Design review of a nanobody against bacterial RedB

The target, RedB: MPIDRVTPRAARGIFVLWLAVVGAGMGALWKYAQTPGPAAKAPDLWPKSSRIARDTRQPTLMLFAHPRCACSRATIGELAILMAHVQQRVAVHVLFYRPSRIDEGWTQTDLWRSAAAIPGVAVDADEDGAEATLFGSTVSGQALLYGADGRLRFNGGMTSARGHSGDNDGRSALTALLMDGASAQAVGTPVFGCSLRDLSAP

The starting nanobody: QVQLVESGGGLVQPRGSLRLSCAASGFTSSIFYYSWYRQAPGKEREMVSTILTGSPKKNYSDSVKGRFTISRDNAKNTVYLHMNSLKPEDTAVYYCNAFTADGNPWGQGTQVTVSS

In silico complex, binder last:
């Protein structure tokens, strides 16, 4: 019997297997896009050792970003939308991860420049993620809002999925907190983004 | 794809004025803001001014505050930079830039020269 002959049933079986593998791969990619990163274990009070001077007259928004994470483009875009409504009601710092001993061009990317151009936004490098460590952030796109009293009011992200712009619970919550006042307890939302310290991010 | 076309550059005497225009077309994604940048010979490109598309909120670099005004005509999808009290150090190629969901398109630039 020819052992190299492929029957129609075997060819159909190989094709079905290929479709299953492709379907499983597409499903895994979808699940990854919809899975939030670990929540920040942010301190309830502004850490004294931070190099960022907290504004005592208004809330301070901290945004932690990886400079090469394409998913964070949507977060920076949502920040621009937020600032259109709330500029002059909040001090905003965007902190971009910078590993030590790396060229400034590695950190000062299009995302850095896009954030720096937003009216009311200050941009700084976070050397070795020292500030991210103090604030317990590990995911690019993590936003933390501290009140003028130094208490945490918001811990979350400003997108509904990785790389997606549009209406989302995080931006809506931040707008409400800054326009209408804070609740007694911090508000939280999921964060969608890359690992903050990923040196292999394109 | 968003396309940006600058116009209005030219040669002007010190303390003179110019109005730059940036017409945007090809909208396939949201534009979050427009910026003007400039690059003088031998220098890095620097931000001059930004205007948000969702509000009239804007900023300026310290070197141009009080002399330059950015504005936007929503109906024409055009951004303007009114440059007054021009100085020789304002000589540069001026670029329009946009921040969009899909990228940061640049115009080709328009030359501004302030003679001494």
């Amino acid at each position: 019997m020819p052992i190299d002959r492929v029957t129609p049933r075997a060819a159909r079986g190989i094709f079905v297997l290929w479709l299953a593998v492709v379907g499983a791969g597409m499903g895994a990619l979808w699940k990854y896009a919809q899975t939030p990163g670990p929540a920040a274990k942010a301190p309830d009070l502004w850490p004294k050792s931070s190099r960022i001077a907290r504004d005592t007259r208004q809330p301070t928004l901290m945004l932690f970003a990886h400079p090469r994470c394409a998913c964070s483009r949507a977060t920076i875009g949502e920040l621009a939308i937020l600032m259109a409504h709330v500029q002059q009601r909040v001090a905003v710092h965007v902190l971009f991860y910078r590993p030590s001993r790396i060229d400034e061009g590695w950190t000062q990317t299009d995302l850095w420049r896009s954030a720096a151009a937003i009216p009311g936004v200050a941009v700084d490098a976070d050397e070795d993620g020292a500030e991210a460590t103090l604030f317990g952030s590990t995911v690019s796109g993590q936003a933390l809002l501290y009140g003028a009293d130094g208490r945490l009011r918001f811990n979350g992200g400003m997108t509904s999925a990785r790389g997606h712009s549009g209406d989302n619970d995080g931006r809506s919550a931040l707008t409400a907190l800054l326009m209408d006042g804070a609740s007694a307890q911090a508000v939280g939302t999921p964060v969608f983004g890359c690992s903050l310290r990923d040196l292999s991010a394109p | 794809q968003v396309q940006l076309v600058e116009s209005g550059g030219g040669l002007v005497q010190p303390r003179g004025s110019l109005r730059l225009s940036c017409a945007a077309s090809g909208f396939t994604s949201s534009i979050f803001y427009y910026s003007w940048y400039r690059q003088a010979p031998g220098k890095e490109r620097e931000m001059v001014s930004t205007i948000l598309t969702g509000s009239p909120k804007k900023n300026y670099s310290d070197s141009v505050k009080g002399r330059f005004t950015i504005s936007r005509d929503n109906a024409k999808n055009t951004v303007y930079l009114h440059m007054n009290s021009l100085k020789p150090e304002d000589t540069a190629v001026y670029y329009c830039n946009a921040f969009t969901a899909d990228g940061n398109p640049w115009g080709q630039g328009t030359q501004v020269t302030v003679s001494s």

The site was a mostly helical patch spanning target R73 to Q87 and D110 to P119. The nanobody's F32 and Y33 (CDR1) and F99 (CDR3) lay against the helices, CDR2 covered target A84 and P119, and CDR3 hydrogen-bonded to target R73. Numbering runs sequentially along each chain, not by an antibody scheme. All structures and binding effects were computed, not measured.

Step 1 swapped S to N at position 35, S to A at 55 and K to Q at 57. The predicted effect on affinity was strongly detrimental. Binder S35 had grazed target A117, S55 had hydrogen-bonded to the backbone of target A84, and K57 had rested on target Q87. Alanine has no hydroxyl to offer, but the variant could not be placed reliably, so the cause stayed open.

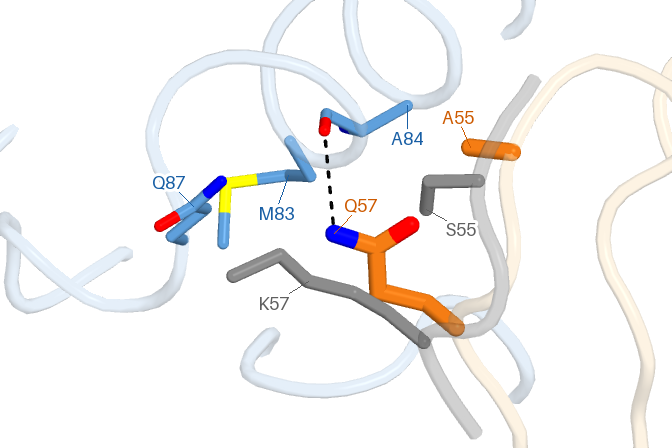
K to Q at 57 and S to A at 55 near target M83, A84 and Q87, with old side chains gray, new ones orange and target residues blue. Each close-up shows one of several predicted models, with close polar atoms joined by dashes; the text counts only contacts that most of the models share.

Step 2 swapped S to V at position 55, F to Q at 99 and G to L at 103. With these in the sequence, affinity was expected to be much lower, and no dependable pose emerged. Binder F99 had lain across target R73, I76, G77 and S114. Polar glutamine probably covered that surface poorly, though the other swaps may have contributed.

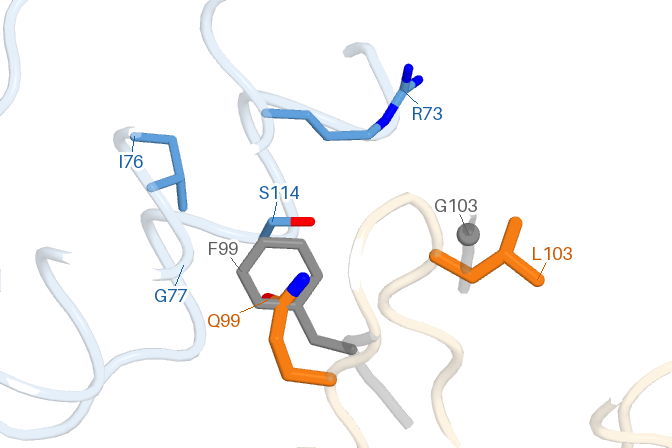
F to Q at 99 and G to L at 103 beside target R73, I76, G77 and S114.

Step 3 swapped only S to T at position 35. The variant was dropped, predicted to bind far worse. Binder S35 had only brushed target A117, yet one added methyl group left the complex without a clear arrangement. The position may lack room for more than serine, which would also fit step 1.

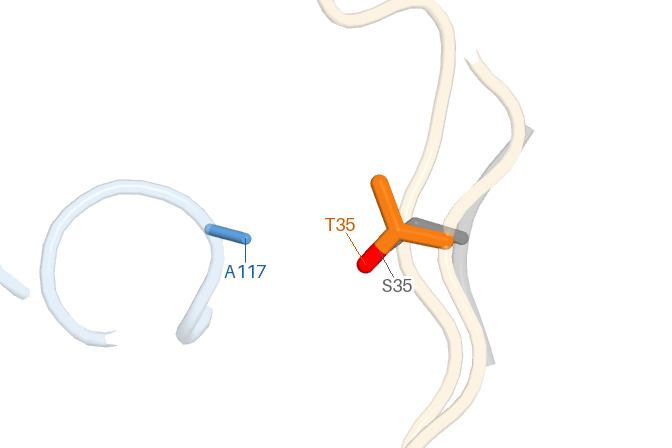
S to T at 35 beside target A117.

Step 4, still from the starting sequence, swapped S to G at position 30, Y to F at 33 and N to S at 104. The modelled effect on affinity was beneficial, and this became the working design. Binder Y33 had hydrogen-bonded to the backbone of target S114. F33 gave up that bond and the contact with target A117, but stayed against S114 and I118 and reached A80, a mostly nonpolar setting that plausibly suited a plain ring. Binder S104 kept the hydrogen bond to target R73 and lost the one to S114, while position 30 stayed out of steady contact. Binder F99 also gained target L111. No single swap could be credited.

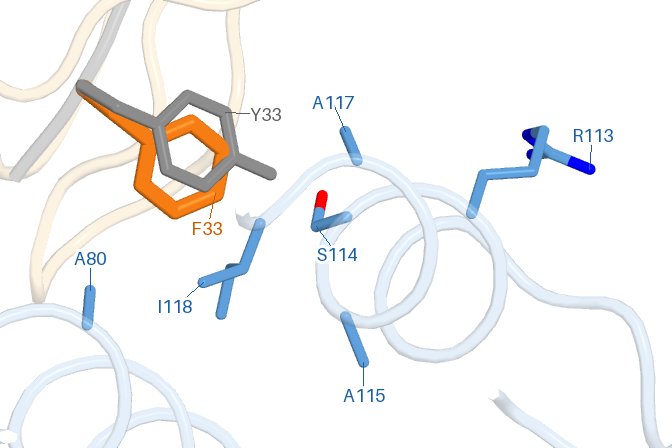
Y to F at 33 among target A80, S114, A117 and I118.

Step 5 swapped L to V at position 52, K to E at 58 and F to W at 99. Once they were in, predicted affinity fell steeply, and the working design stood. Binder L52 had bridged target A84 and P119, with K58 at the fringe. Valine may have been too short, or tryptophan too bulky for the place of F99, but there was no trustworthy pose to check.

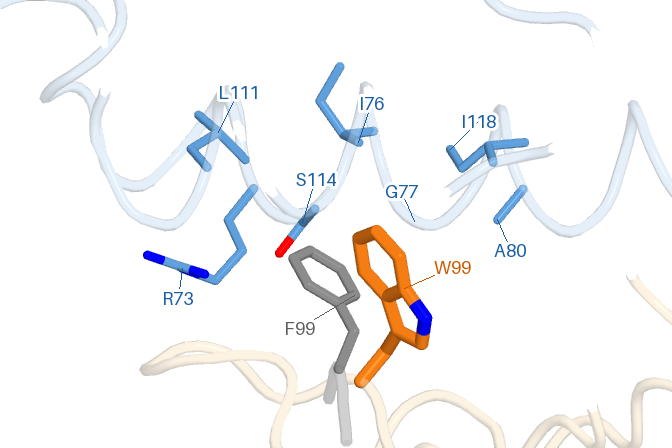
F to W at 99 among target R73, I76, G77, L111 and S114.

Step 6 swapped F to Y at position 33, L to D at 52 and D to G at 102. This variant was discarded, with much weaker binding expected. The nanobody moved to a different pose, its Y33 hydrogen-bonding to target H66 and D198 and its D52 forming a salt bridge with target R68. A charge probably fitted badly between nonpolar target A84 and P119, and attractive bonds elsewhere did not mean a better design.

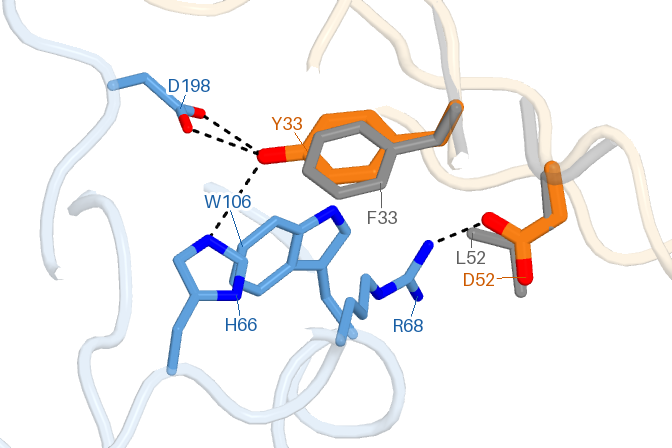
F to Y at 33 and L to D at 52 near target H66, R68, W106 and D198, with the old binder laid onto the new pose.

Step 7 swapped F to I at position 33, S to F at 55 and K to L at 58. The computed effect on affinity was severely detrimental, and none was kept. Binder F33 had covered target A80, S114 and I118, and S55 had sat against target A84. Losing the ring or crowding the serine's place could explain why no definite pose formed.

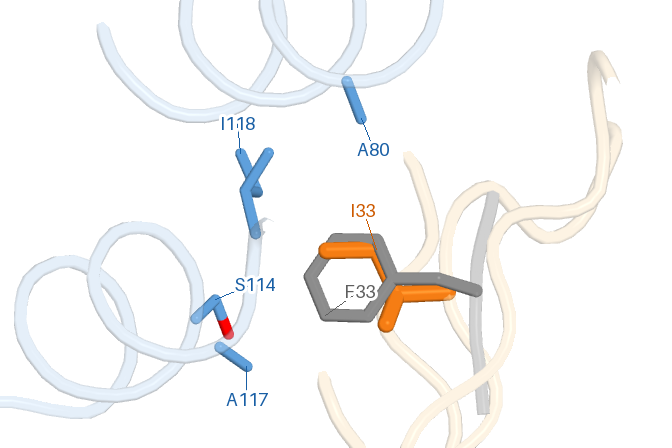
F to I at 33 beside target A80, S114, A117 and I118.

Step 8 swapped F to W at position 33, F to Q at 99 and T to W at 100. With these present, expected affinity was far lower, so they were set aside. Both central phenylalanines changed, along with the residue whose backbone had bonded to target R73. The variant's placement was too uncertain to show which mattered.

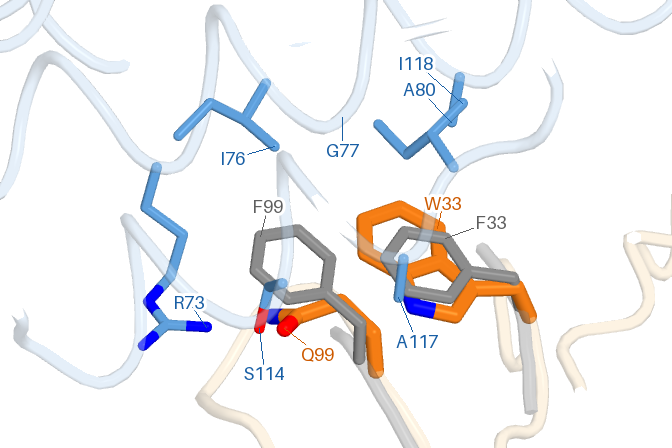
F to W at 33 and F to Q at 99 near target R73, G77, A80 and S114, with the variant laid onto the earlier pose.

Step 9 swapped F to W at position 32, F to L at 99 and A to L at 101. The variant was rejected as a much poorer predicted binder, with no settled pose. Binder F32 had rested on target G77 and I81. All three replacements were hydrophobic, which suggested that shape mattered here as well as nonpolar character.

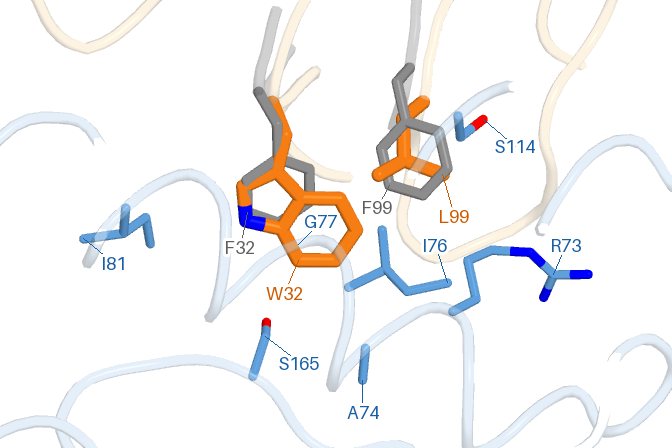
F to W at 32 and F to L at 99 beside target R73, I76, G77, I81 and S114.

Step 10 swapped G to A at position 54. The predicted effect on affinity was strongly beneficial, and the swap entered the working design. Old and new residues alike only skimmed target A84, so their contacts did not explain the gain. Alanine restricts the backbone more than glycine and may have steadied CDR2.

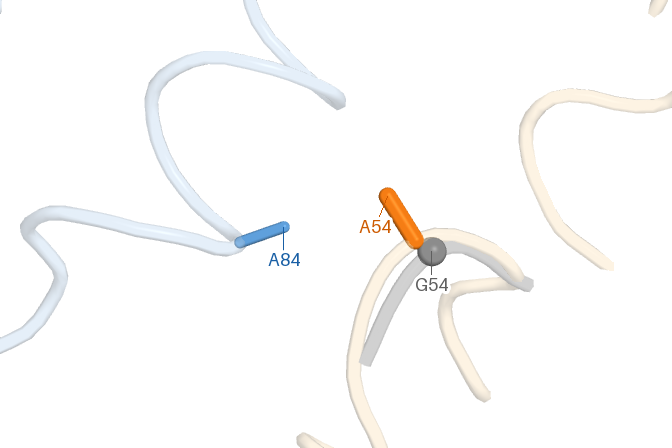
G to A at 54 beside target A84.

Step 11 swapped D to S at position 102. With serine in place, modelled affinity was about the same, and the working design stayed as it was. Both side chains were marginal to target R73, suggesting that the negative charge added little. Binder K57 also lost its contact with target Q87.

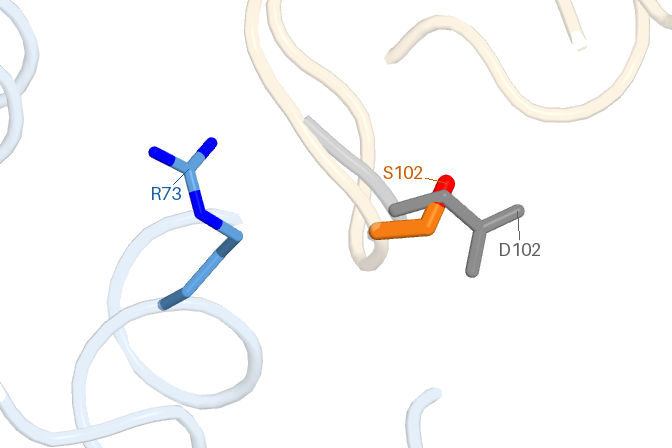
D to S at 102 beside target R73.

Step 12 swapped F to T at position 33, S to Y at 55 and T to D at 100. This one was dropped, computed to bind far worse. Threonine could hardly match the reach of binder F33, and positions 55 and 100 had supplied hydrogen bonds to target A84 and R73. Without a credible pose, each remained a possible cause.

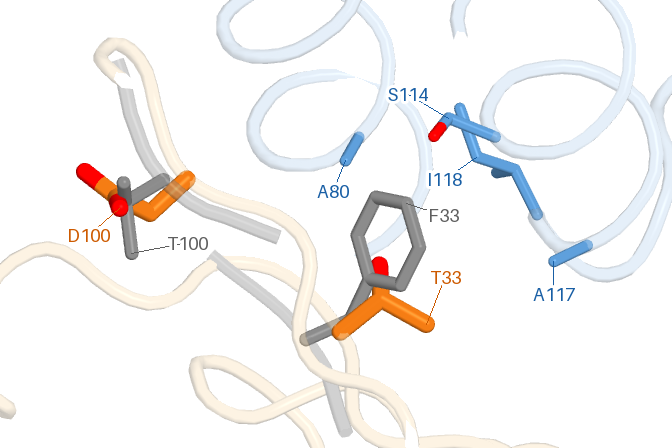
F to T at 33 and T to D at 100, with target A80, S114, A117 and I118.

Step 13 swapped F to M at position 33, N to P at 59 and F to S at 99. The expected effect on affinity was heavily detrimental, and nothing carried forward. Two rings left the target helices, and proline may have distorted the strand where binder N59 had met target P119. No reliable complex was available to separate these effects.

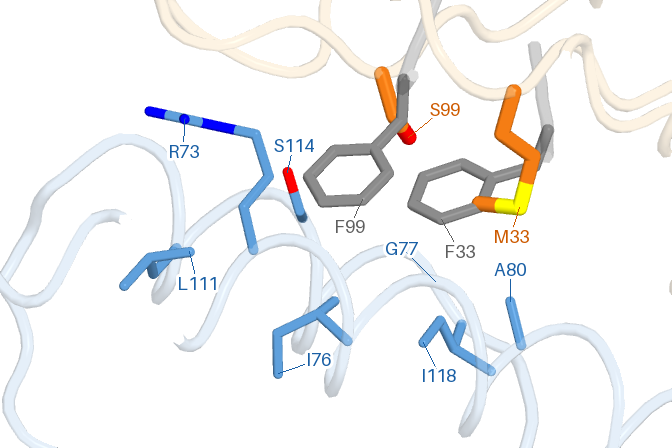
F to S at 99 and F to M at 33 among target I76, G77, A80, L111, S114 and I118.

Step 14 swapped P to D at position 56, K to A at 57 and D to S at 102. Once these were in, predicted affinity was higher, and all three joined the working design. Binder K57 had touched target A84 and Q87 and hydrogen-bonded to the A84 backbone, whereas A57 made only glancing contact. Position 56 had no steady partner before or after, but binder L52 now reached target M83. Since the swap at 102 had been neutral alone, the gain plausibly came from CDR2 settling differently.

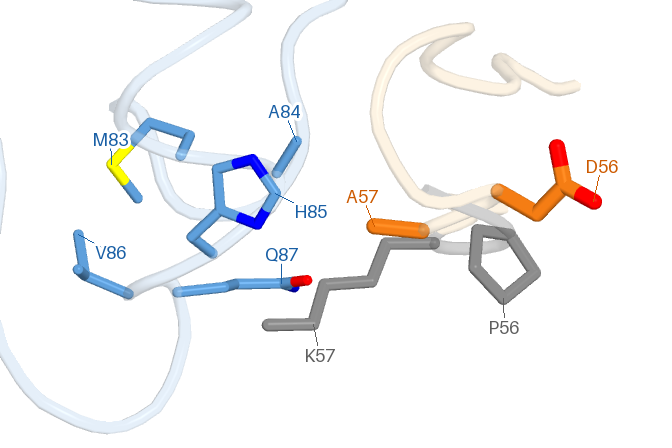
K to A at 57 and P to D at 56 near target M83, A84, H85 and Q87.

Step 15 swapped S to H at position 104. The variant was dropped, predicted to bind worse. Binder H104 kept the hydrogen bonds that serine by then made to target R73 and D110 and added packing against D110, while binder N59 gained a bond to the backbone of target A117. However, the backbones of binder T100 and G103 both lost their bonds to target R73. The larger side chain probably disturbed the loop's hold on that arginine.

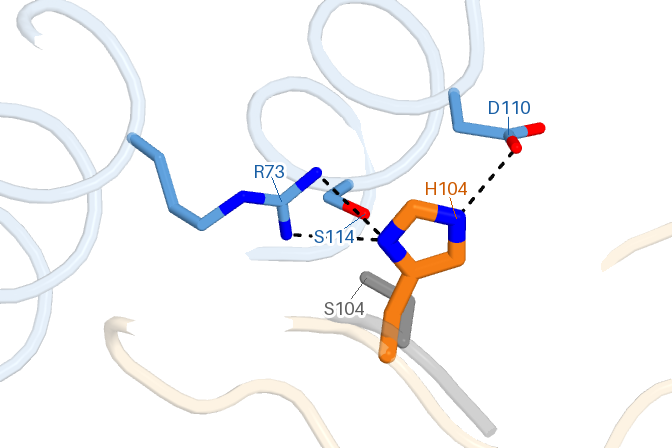
S to H at 104 beside target R73, D110 and S114.

The best design came from step 14, carried the swaps of steps 4, 10 and 14, and was predicted to bind far better than the start, in a confidently modelled complex.

Its sequence: QVQLVESGGGLVQPRGSLRLSCAASGFTSGIFFYSWYRQAPGKEREMVSTILTASDAKNYSDSVKGRFTISRDNAKNTVYLHMNSLKPEDTAVYYCNAFTASGSPWGQGTQVTVSS

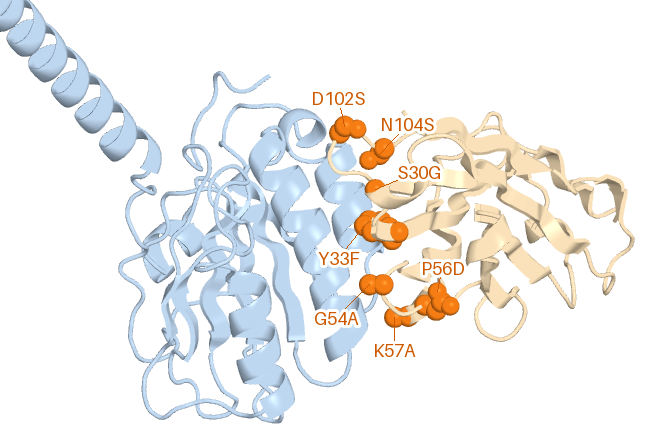
The final complex, with the target pale blue, the binder pale orange and side chains that differ from the start as orange spheres.

Against RedB, the predictions favored a closely fitted nonpolar core: binder phenylalanines at 32, 33 and 99 over target I76, G77, A80, I81, L111, S114 and I118, and leucine at 52 against target A80, M83, A84 and P119. Around it they favored small polar residues, with binder T50 and S55 bonding to the backbones of target A117 and A84, and binder S104 to target R73 and D110. The binder backbone at 100 and 103 also held that arginine. Alanine at 54 gave the clearest single gain, while aspartate at 56 and alanine at 57 were supported only as part of a group.

The predictions argued against enlarging binder S35 or placing histidine at 104. They also disfavored every variant that replaced the core phenylalanines, L52 or S55, although those swaps always came with others and their separate costs remained unknown.